Designing a nanobody against Gar1

The target is Gar1 from Archaeoglobaceae, a component of the H/ACA RNA-protein complex that converts uridine to pseudouridine in RNA. Its site is a surface of beta strands and adjoining loops, with hydrophobic and charged side chains close together.

Target sequence: MLKRIGIVAKISKTGNIIVKAEYVPKIGADVVDKRLRKIGYVYDVIGPVSQPYVVVRPKDKNPDLSGSELFVVIEDGRGGKGKGKGGRKKGGRKGEGSRKGRNR

Starting nanobody: QVQLVESGGGSVQAGGSLRLSCAASGSTSGINVMGWYRQAPGKQRELVAAIFSDDTALYADFVKGRFTISRDNAKNTVYLQMNSLKPEDTAVYYCKARVRVGPGSLEQYDYWGQGTQVTVSS

Folding the sequences together gives this model.
């Protein structure tokens, strides 16, 4: 149900929360703290698979969250097809990124 | 739509310094993060440092204050100052730019440079 993303490593100059991630959530997922208070949503994921970083866009101004744990709510048993909807749309070509830079 | 050209690589003795440059050209207005990755033979590519459009810098743990990433927005160029180099820093260093398109869609595209070799000898 509740899945830990990791520890907040840095707050950006514009207030985005950068998490050193142990688990990579879906972009757009709601992010909460350990008390289930809504912090924001997953805005971006950067870095290699071996050490990803999750960028969280906050909903409101936040106190310094450095060192805090952040979480997402994982839906168990969801049978929807939303994530497969664009699988064949192909993104088509955009330079040489079609094999690796394309989000499916 | 984005081309990246790295420069500044080369050979240096342990303890030395190098400064890498990555110049971006083309449709650069959509770049939301640029960064440096490295890959040594037989190892996976790893993040070294990244800089966001708001100038926030992020470093991998192994950097330990030895490297500094910076940006010159007027030149669309990102730099990596590497000090106190060690033999284990030997790798090909790649520049990467991420372009985010469309609000709401969260669609993103990655562009890579050709890589520049850094060799640190004992």
């Amino acid at each position: 149900m509740l899945k830990r993303i990791g520890i907040v490593a840095k707050i950006s100059k514009t207030g985005n929360i950068i998490v050193k991630a142990e688990y990579v959530p879906k972009i757009g997922a709601d992010v909460v703290d350990k008390r289930l208070r809504k912090i924001g949503y997953v805005y971006d994921v950067i870095g290699p698979v071996s050490q990803p970083y999750v960028v969280v866009r906050p909903k409101d101004k936040n106190p310094d969250l450095s060192g805090s744990e952040l979480f997402v709510v994982i839906e168990d048993g969801r049978g929807g097809k939303g994530k497969g909807k664009g699988g064949r749309k192909k993104g088509g070509r955009k330079g040489e990124g079609s094999r690796k830079g394309r989000n499916r | 739509q984005v081309q990246l050209v790295e420069s500044g690589g080369g050979s240096v003795q342990a303890g030395g310094s190098l400064r890498l440059s990555c110049a971006a050209s083309g449709s650069t207005s959509g770049i939301n993060v640029m960064g440096w990755y490295r890959q040594a033979p037989g190892k996976q590519r790893e993040l070294v440092a990244a800089i966001f459009s708001d100038d926030t810098a992020l470093y991998a743990d192994f950097v330990k204050g030895r490297f500094t990433i910076s940006r010159d927005n007027a030149k669309n160029t990102v730099y990596l100052q590497m000090n106190s180099l060690k033999p284990e820093d030997t790798a090909v260093y790649y520049c990467k730019a991420r372009v985010r398109v469309g609000p709401g869609s969260l669609e993103q595209y990655d562009y890579w440079g050709q890589g520049t070799q850094v060799t640190v000898s004992s």

All structures and binding outcomes here come from computation, and none has been measured. Numbering is sequential along each chain and follows no antibody scheme. Every swap is in the binder, and each design is built on and compared with the template, the best design so far.

At the start, the binder's CDR2 loop lies along target Lys10 to Thr14 and against Ile18. Its framework rests on target Gly47, Pro48 and Tyr53, while CDR3 meets target Tyr43 to Val45.

We begin with Arg100 to His and Gly104 to Asp, both in CDR3. The modelled interface improves greatly. Arg100 lay against target Tyr43 and hydrogen-bonded to its backbone; in a shifted pose, His100 packs against and hydrogen-bonds to both Tyr43 and Asp44. Gly104 had no steady contact, whereas Asp104 forms a salt bridge with target Arg57. Either swap could explain the gain, and both enter the template.

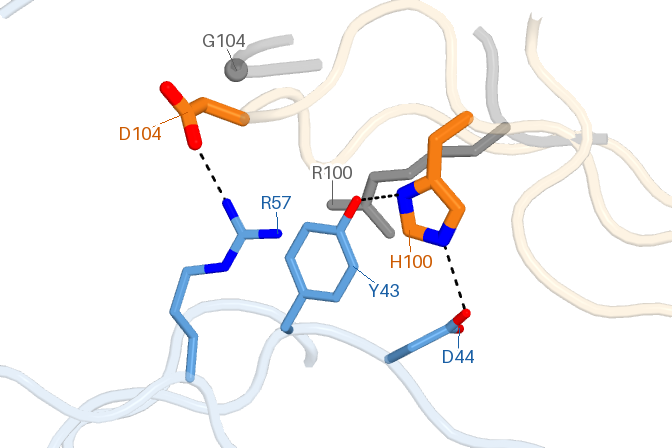
Arg100 to His and Gly104 to Asp beside target Tyr43, Asp44 and Arg57, with old side chains gray, new ones orange and target residues blue. Only one of the repeated predictions is pictured each time, with dashes for its possible hydrogen bonds; the discussion ignores those that don't recur across predictions.

With Thr56 to Trp in CDR2 and Arg98 to Ile in CDR3, predicted binding is sharply reduced. No reliable pose emerges, so we can reason only from the old contacts. Thr56 fitted against target Lys10 and Ser12 and hydrogen-bonded to the Lys13 backbone. Arg98 paired with target Asp44 and bonded to the Val45 backbone, neither of which an isoleucine side chain can do. The template stays.

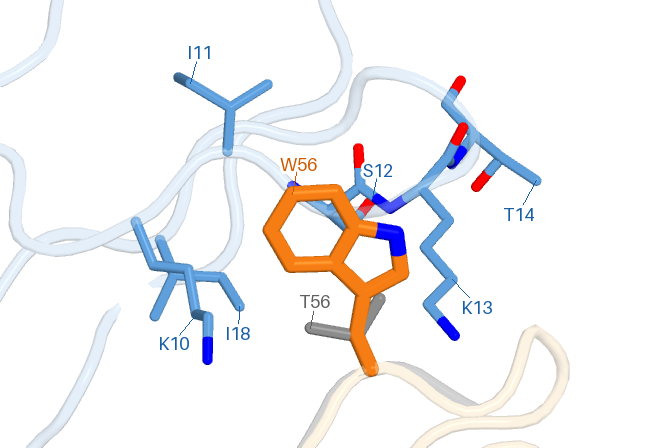
Thr56 to Trp near target Lys10, Ser12, Lys13 and Ile18.

Next come Phe52 to Trp in CDR2 and Gly102 to Val in CDR3. The modelled interface deteriorates badly, leaving no dependable pose. Phe52 sat on target Ile18, Ile46 and Val55, where tryptophan may be too large. Gly102 only grazed target Tyr43, but valine could restrict the loop's shape. Neither swap is kept.

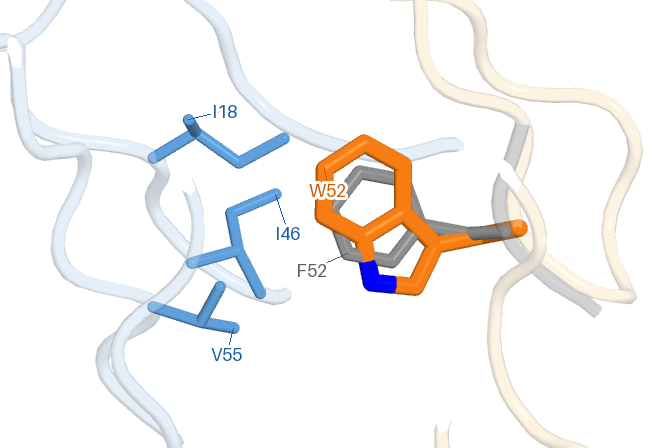
Phe52 to Trp against target Ile18, Ile46 and Val55.

Arg98 to Gln, combined with His100 back to Arg, greatly reduces predicted binding. The binder can no longer be placed with confidence. Glutamine cannot keep Arg98's salt bridge to target Asp44, and His100's bonds to target Tyr43 and Asp44 are given up too. Arginine at 100 evidently does not make up for these losses, and the template stands.

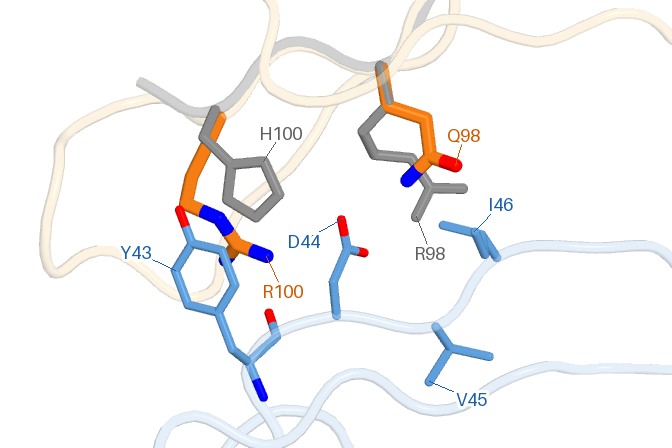
Arg98 to Gln and His100 to Arg near target Tyr43, Asp44 and Val45.

Now take Arg98 to His with Gln108 to Arg, both in CDR3. Predicted binding is improved. His98 gives up the salt bridge but hydrogen-bonds to target Asp44 and packs against Ile46. Gln108 only brushed target Ile27 and Asp44, whereas Arg108 takes over the salt bridge to Asp44. The acid thus keeps a positive partner, supplied from another position. This design becomes the template.

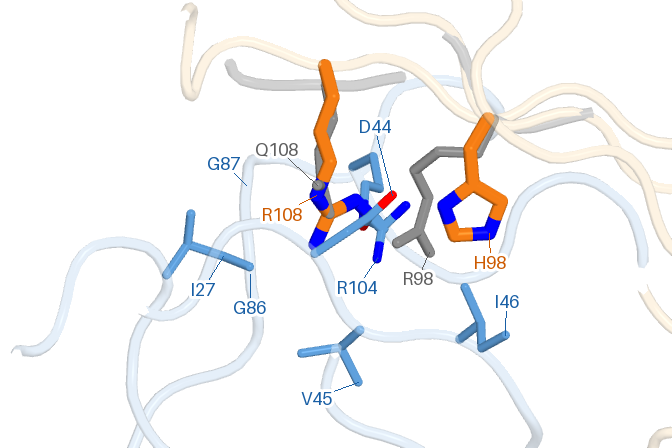
Arg98 to His and Gln108 to Arg near target Ile27, Asp44, Val45 and Ile46.

In CDR2, Thr56 to Ser and Leu58 to Gln make the modelled interface deteriorate severely. There is no trustworthy pose. Serine keeps the hydroxyl but loses a methyl group from the side chain lying against target Lys10 and Ser12. Glutamine puts a polar amide where Leu58 covered target Ile18 and Tyr53. Lost hydrophobic packing is a plausible cause, and both swaps are dropped.

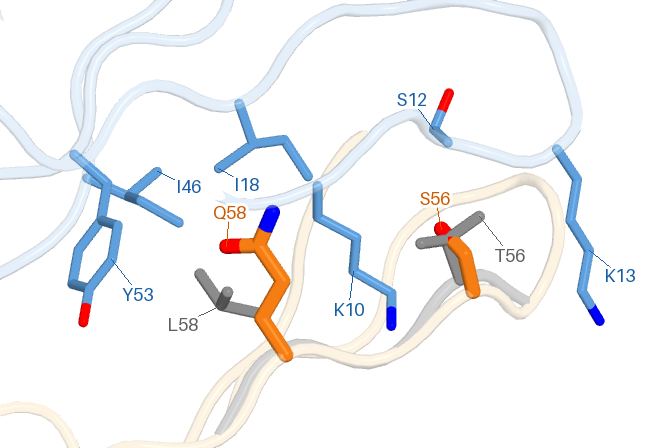
Leu58 to Gln and Thr56 to Ser near target Lys10, Ser12, Ile18 and Tyr53.

Phe52 to Leu, made alone, improves predicted binding. Where phenylalanine packed against target Ile18, Ile46 and Val55, leucine only lightly touches Ser12, Ile18 and Ile46. The pose shifts, however: binder Leu47 now reaches target Ile46, and binder Arg108 bonds to the target's Val45 backbone. A smaller side chain seems to let its neighbors settle better. Leu52 joins the template.

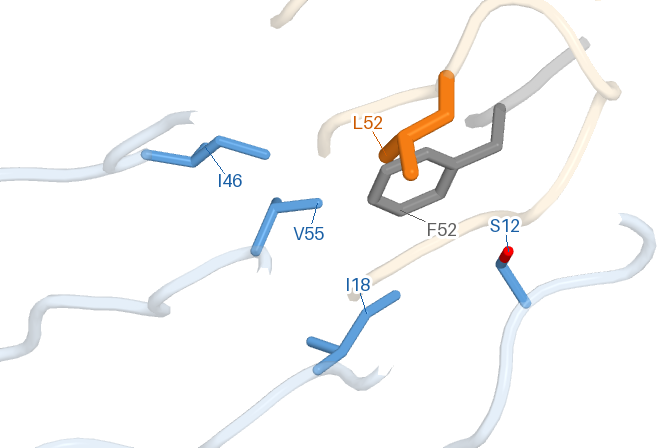
Phe52 to Leu beside target Ser12, Ile18, Ile46 and Val55.

For Asp54 to Trp in CDR2 with Tyr109 to Arg in CDR3, predicted binding is heavily reduced. No convincing pose is found. Asp54 hydrogen-bonded to target Ser12 and Thr14 and to the backbone of Lys13 and Thr14, a network that a bulky indole is unlikely to reproduce. Tyr109 lay against Lys94 in the target's tail, which arginine might repel. We keep the template.

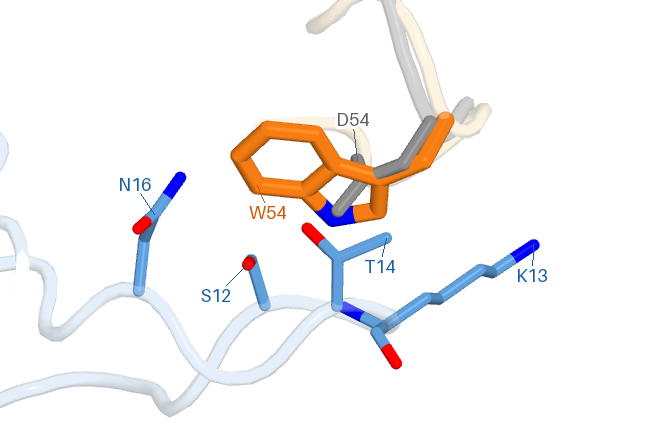
Asp54 to Trp beside target Ser12, Lys13, Thr14 and Asn16.

The following design pairs Tyr59 to Met in CDR2 with His100 to Trp. The modelled interface deteriorates markedly. Position 59 loses its faint contact with target Tyr53. Trp100 packs against target Tyr43 and Asp44 but hydrogen-bonds only to Asp44. As the pose moves, binder Tyr37 loses its bond to the target's Gly47 backbone, and binder Leu47 slides from target Ile46 and Gly47 to Pro48. The larger ring may displace the framework. The design is set aside.

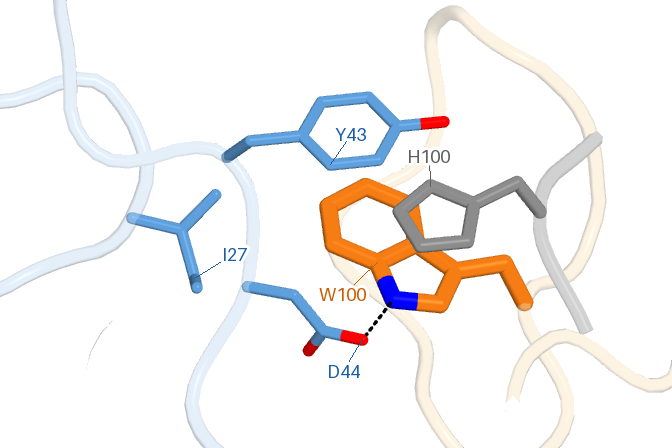
His100 to Trp near target Ile27, Tyr43 and Asp44.

After Tyr59 to Phe and, in CDR3, Asp110 to Gln, predicted binding is essentially unchanged. Phe59 skims target Tyr53 as tyrosine did, and Gln110 loses a marginal contact with target Glu96. Binder His100 and Arg108 lose hydrogen bonds while His100 gains packing on target Asp44, so individual bonds are an imperfect guide to the outcome. The template is retained.

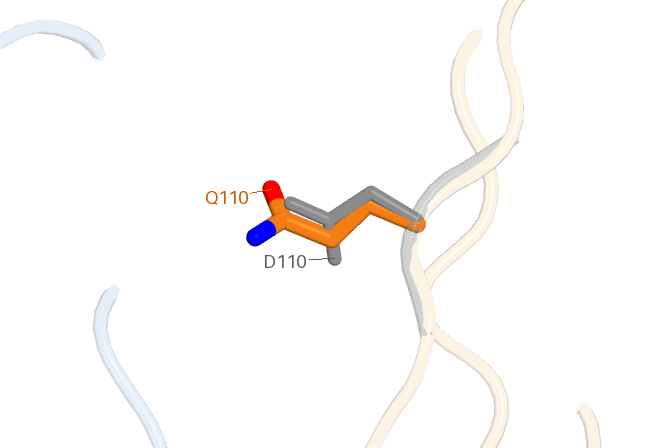
Asp110 to Gln, with no target residue close enough to be drawn.

Arg108 to Asp together with Asp110 to Ser reduces predicted binding drastically. The model finds no secure placement. Arg108 paired with target Asp44 and bonded to the Val45 backbone, so aspartate would bring like charges together. Asp110 hardly met the target, making position 108 the likelier cause. Neither swap is carried forward.

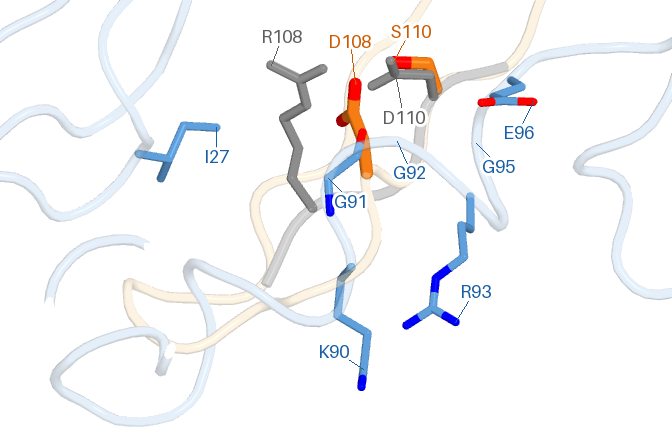
Arg108 to Asp and Asp110 to Ser near target Ile27 and the stretch from Lys90 to Glu96.

When the only swap is Arg108 to Gln, the modelled interface deteriorates steeply. Again no pose is reliable. Glutamine was tolerated here while the binder still had Arg98, but with His98 in place, the swap removes the remaining salt bridge to target Asp44. That suggests the charge matters, and Arg108 stays.

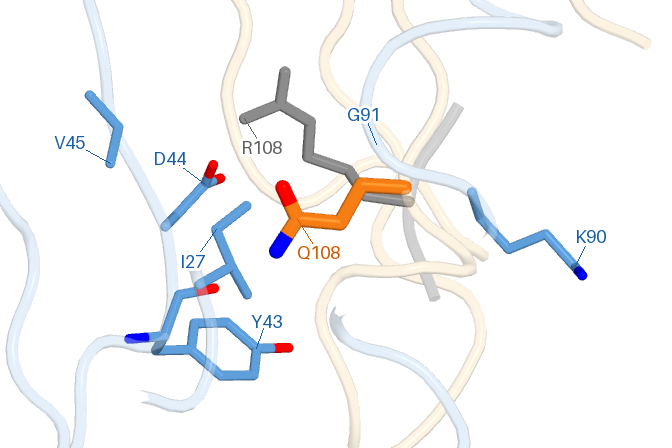
Arg108 to Gln near target Ile27, Tyr43, Asp44 and Val45.

With Arg108 to Trp, predicted binding is strongly reduced. The pose is too uncertain to read. Tryptophan offers bulk and a hydrogen-bond donor, but no charge for target Asp44, so size appears to be no substitute. The template is unaltered.

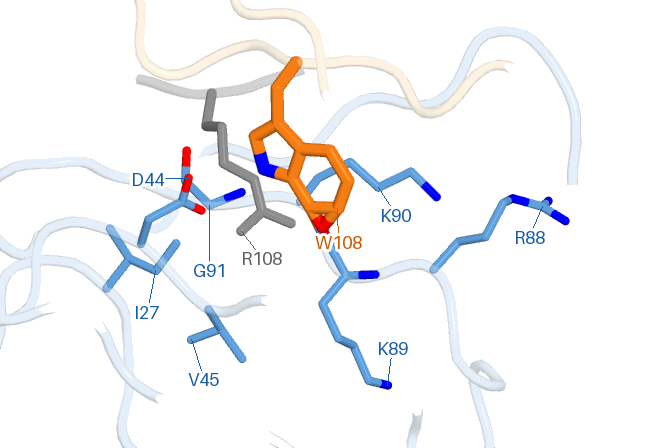
Arg108 to Trp near target Ile27, Asp44 and Val45.

Glu107 to Gly, in CDR3, leaves predicted binding about the same. Neither residue holds a steady target contact. The pose shifts, with binder Arg108 gaining contact with target Ile27 and binder Leu106 losing target Tyr43, among other exchanges that seem to balance. The swap is not adopted.

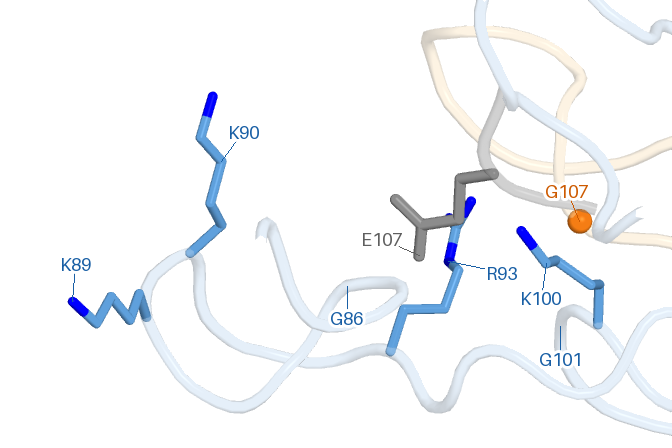
Glu107 to Gly near target Lys89, Lys90, Arg93 and Lys100.

Consider Thr56 to Trp with Ser105 to Pro in CDR3. The modelled interface deteriorates substantially. Trp56 trades threonine's bond to the target's Lys13 backbone for packing against Lys10, Ile18, Ile46 and Tyr53. Pro105 settles on target Gly28, Tyr41 and Tyr43, where serine only brushed Tyr43. But the pose shifts, and binder Tyr37 loses target Gly47 while binder Leu47 loses target Ile46. New packing apparently does not repay these losses, and we discard the design.

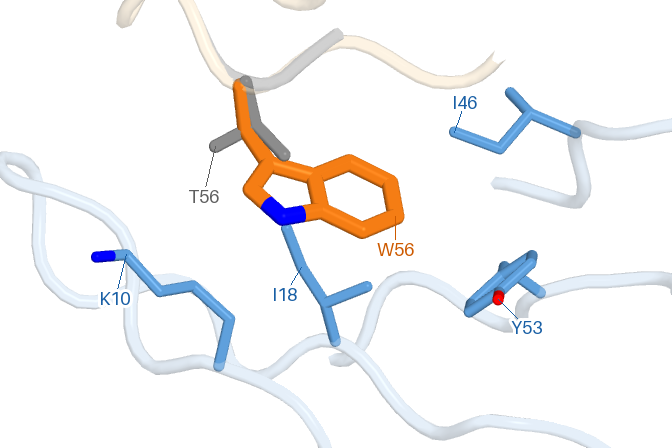
Thr56 to Trp against target Lys10, Ile18, Ile46 and Tyr53.

Leu106 to Phe and Tyr111 to Asp, both in CDR3, reduce predicted binding by a wide margin. Leu106 nestled against target Ile27, Tyr41 and Tyr43; Phe106 exchanges Tyr43 for Gly28. Position 111 loses a slight contact with target Gly97. In the shifted pose, binder His100 and Pro103 lose hydrogen bonds to target Tyr43 and Arg57 respectively. Similar losses were harmless with Gly107, so the contacts do not fully explain this result. The template holds.

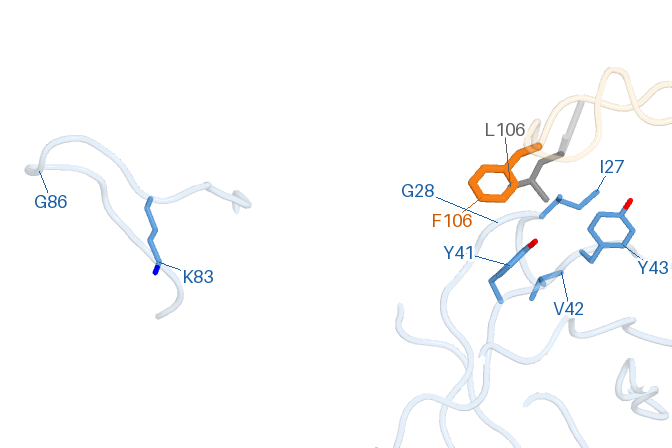
Leu106 to Phe near target Ile27, Gly28, Tyr41 and Tyr43.

With Asn32 to Gln in CDR1 and Glu107 to Val, the modelled interface improves. Gln32 grazes target Tyr43, where asparagine grazed Tyr43 and Asp44, and Val107 gains a light touch on target Gly97. The pose adjusts and binder His100 packs against target Asp44. These small changes offer no clear explanation. Both swaps pass into the template.

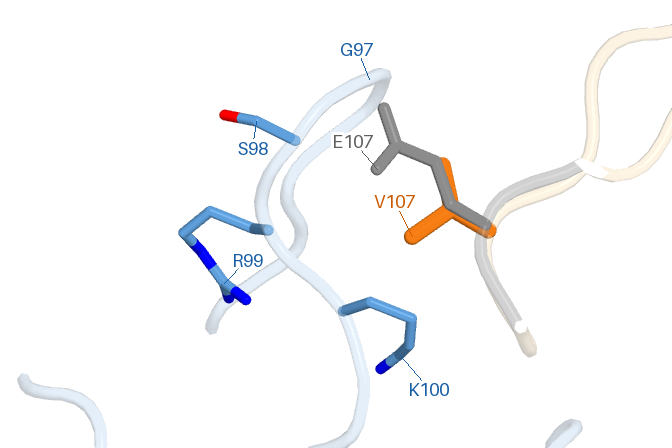
Glu107 to Val near target Gly97, Ser98, Arg99 and Lys100.

His100 to Lys with Val107 back to Glu greatly reduces predicted binding. Lys100 scarcely reaches target Tyr43 and loses histidine's hold on Asp44, despite its complementary charge. Glu107 just brushes target Arg93. The pose shifts, costing binder Tyr37 its bond to target Gly47 and binder Leu47 its contact with target Ile46. A compact ring probably suits position 100 better than a flexible chain. The template is kept.

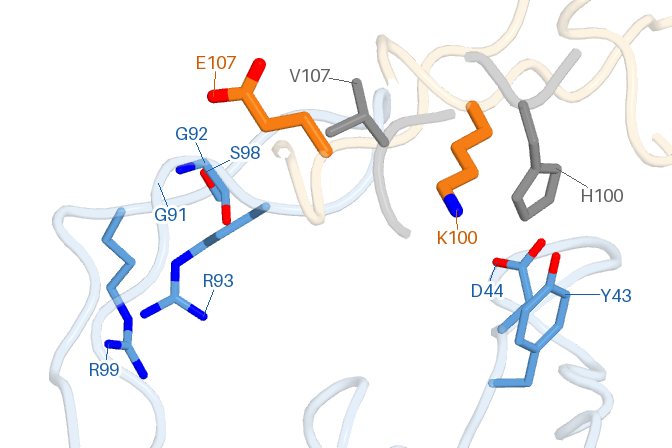
His100 to Lys and Val107 to Glu near target Tyr43, Asp44 and Arg93.

The best design overall therefore carries Gln32, Leu52, His98, His100, Asp104, Val107 and Arg108. Its modelled interface is confident, and its predicted binding is greatly improved over the start.

Final nanobody: QVQLVESGGGSVQAGGSLRLSCAASGSTSGIQVMGWYRQAPGKQRELVAAILSDDTALYADFVKGRFTISRDNAKNTVYLQMNSLKPEDTAVYYCKAHVHVGPDSLVRYDYWGQGTQVTVSS

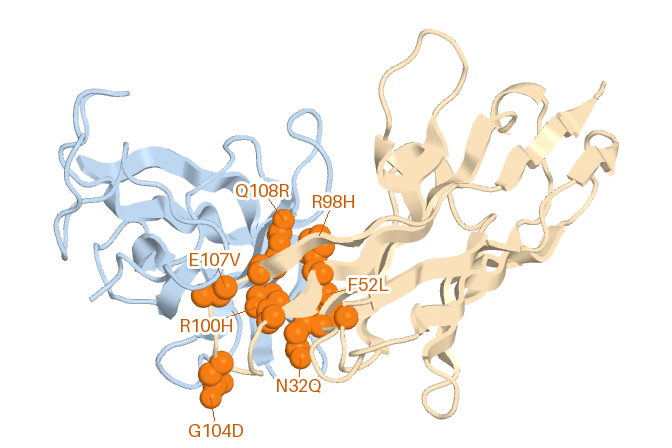
The whole final complex, with the target pale blue, the binder pale orange and side chains that differ from the start as orange spheres.

What does Gar1 want from a binder? Around target Tyr43 and Asp44, the predictions favor histidines at binder positions 98 and 100, with Arg108 supplying a positive charge. They favor an acid at 104 facing target Arg57, and leucine at 106 against target Ile27, Tyr41 and Tyr43. Along target Lys10 to Thr14, they favor small hydrogen-bonding side chains, the binder's Asp54 and Thr56. Over target Ile18, Ile46 and Tyr53, they favor moderate hydrophobic bulk from binder Leu47, Leu52 and Leu58, with binder Tyr37 holding the target's Gly47 backbone.

The predictions disfavor leaving target Asp44 without a salt bridge or sliding the framework off target Ile46 and Gly47. Every design that introduces tryptophan also fares much worse. The evidence is firmest at binder positions 52 and 108, where swaps are tested alone; most other preferences are inferred from paired swaps and modelled contacts.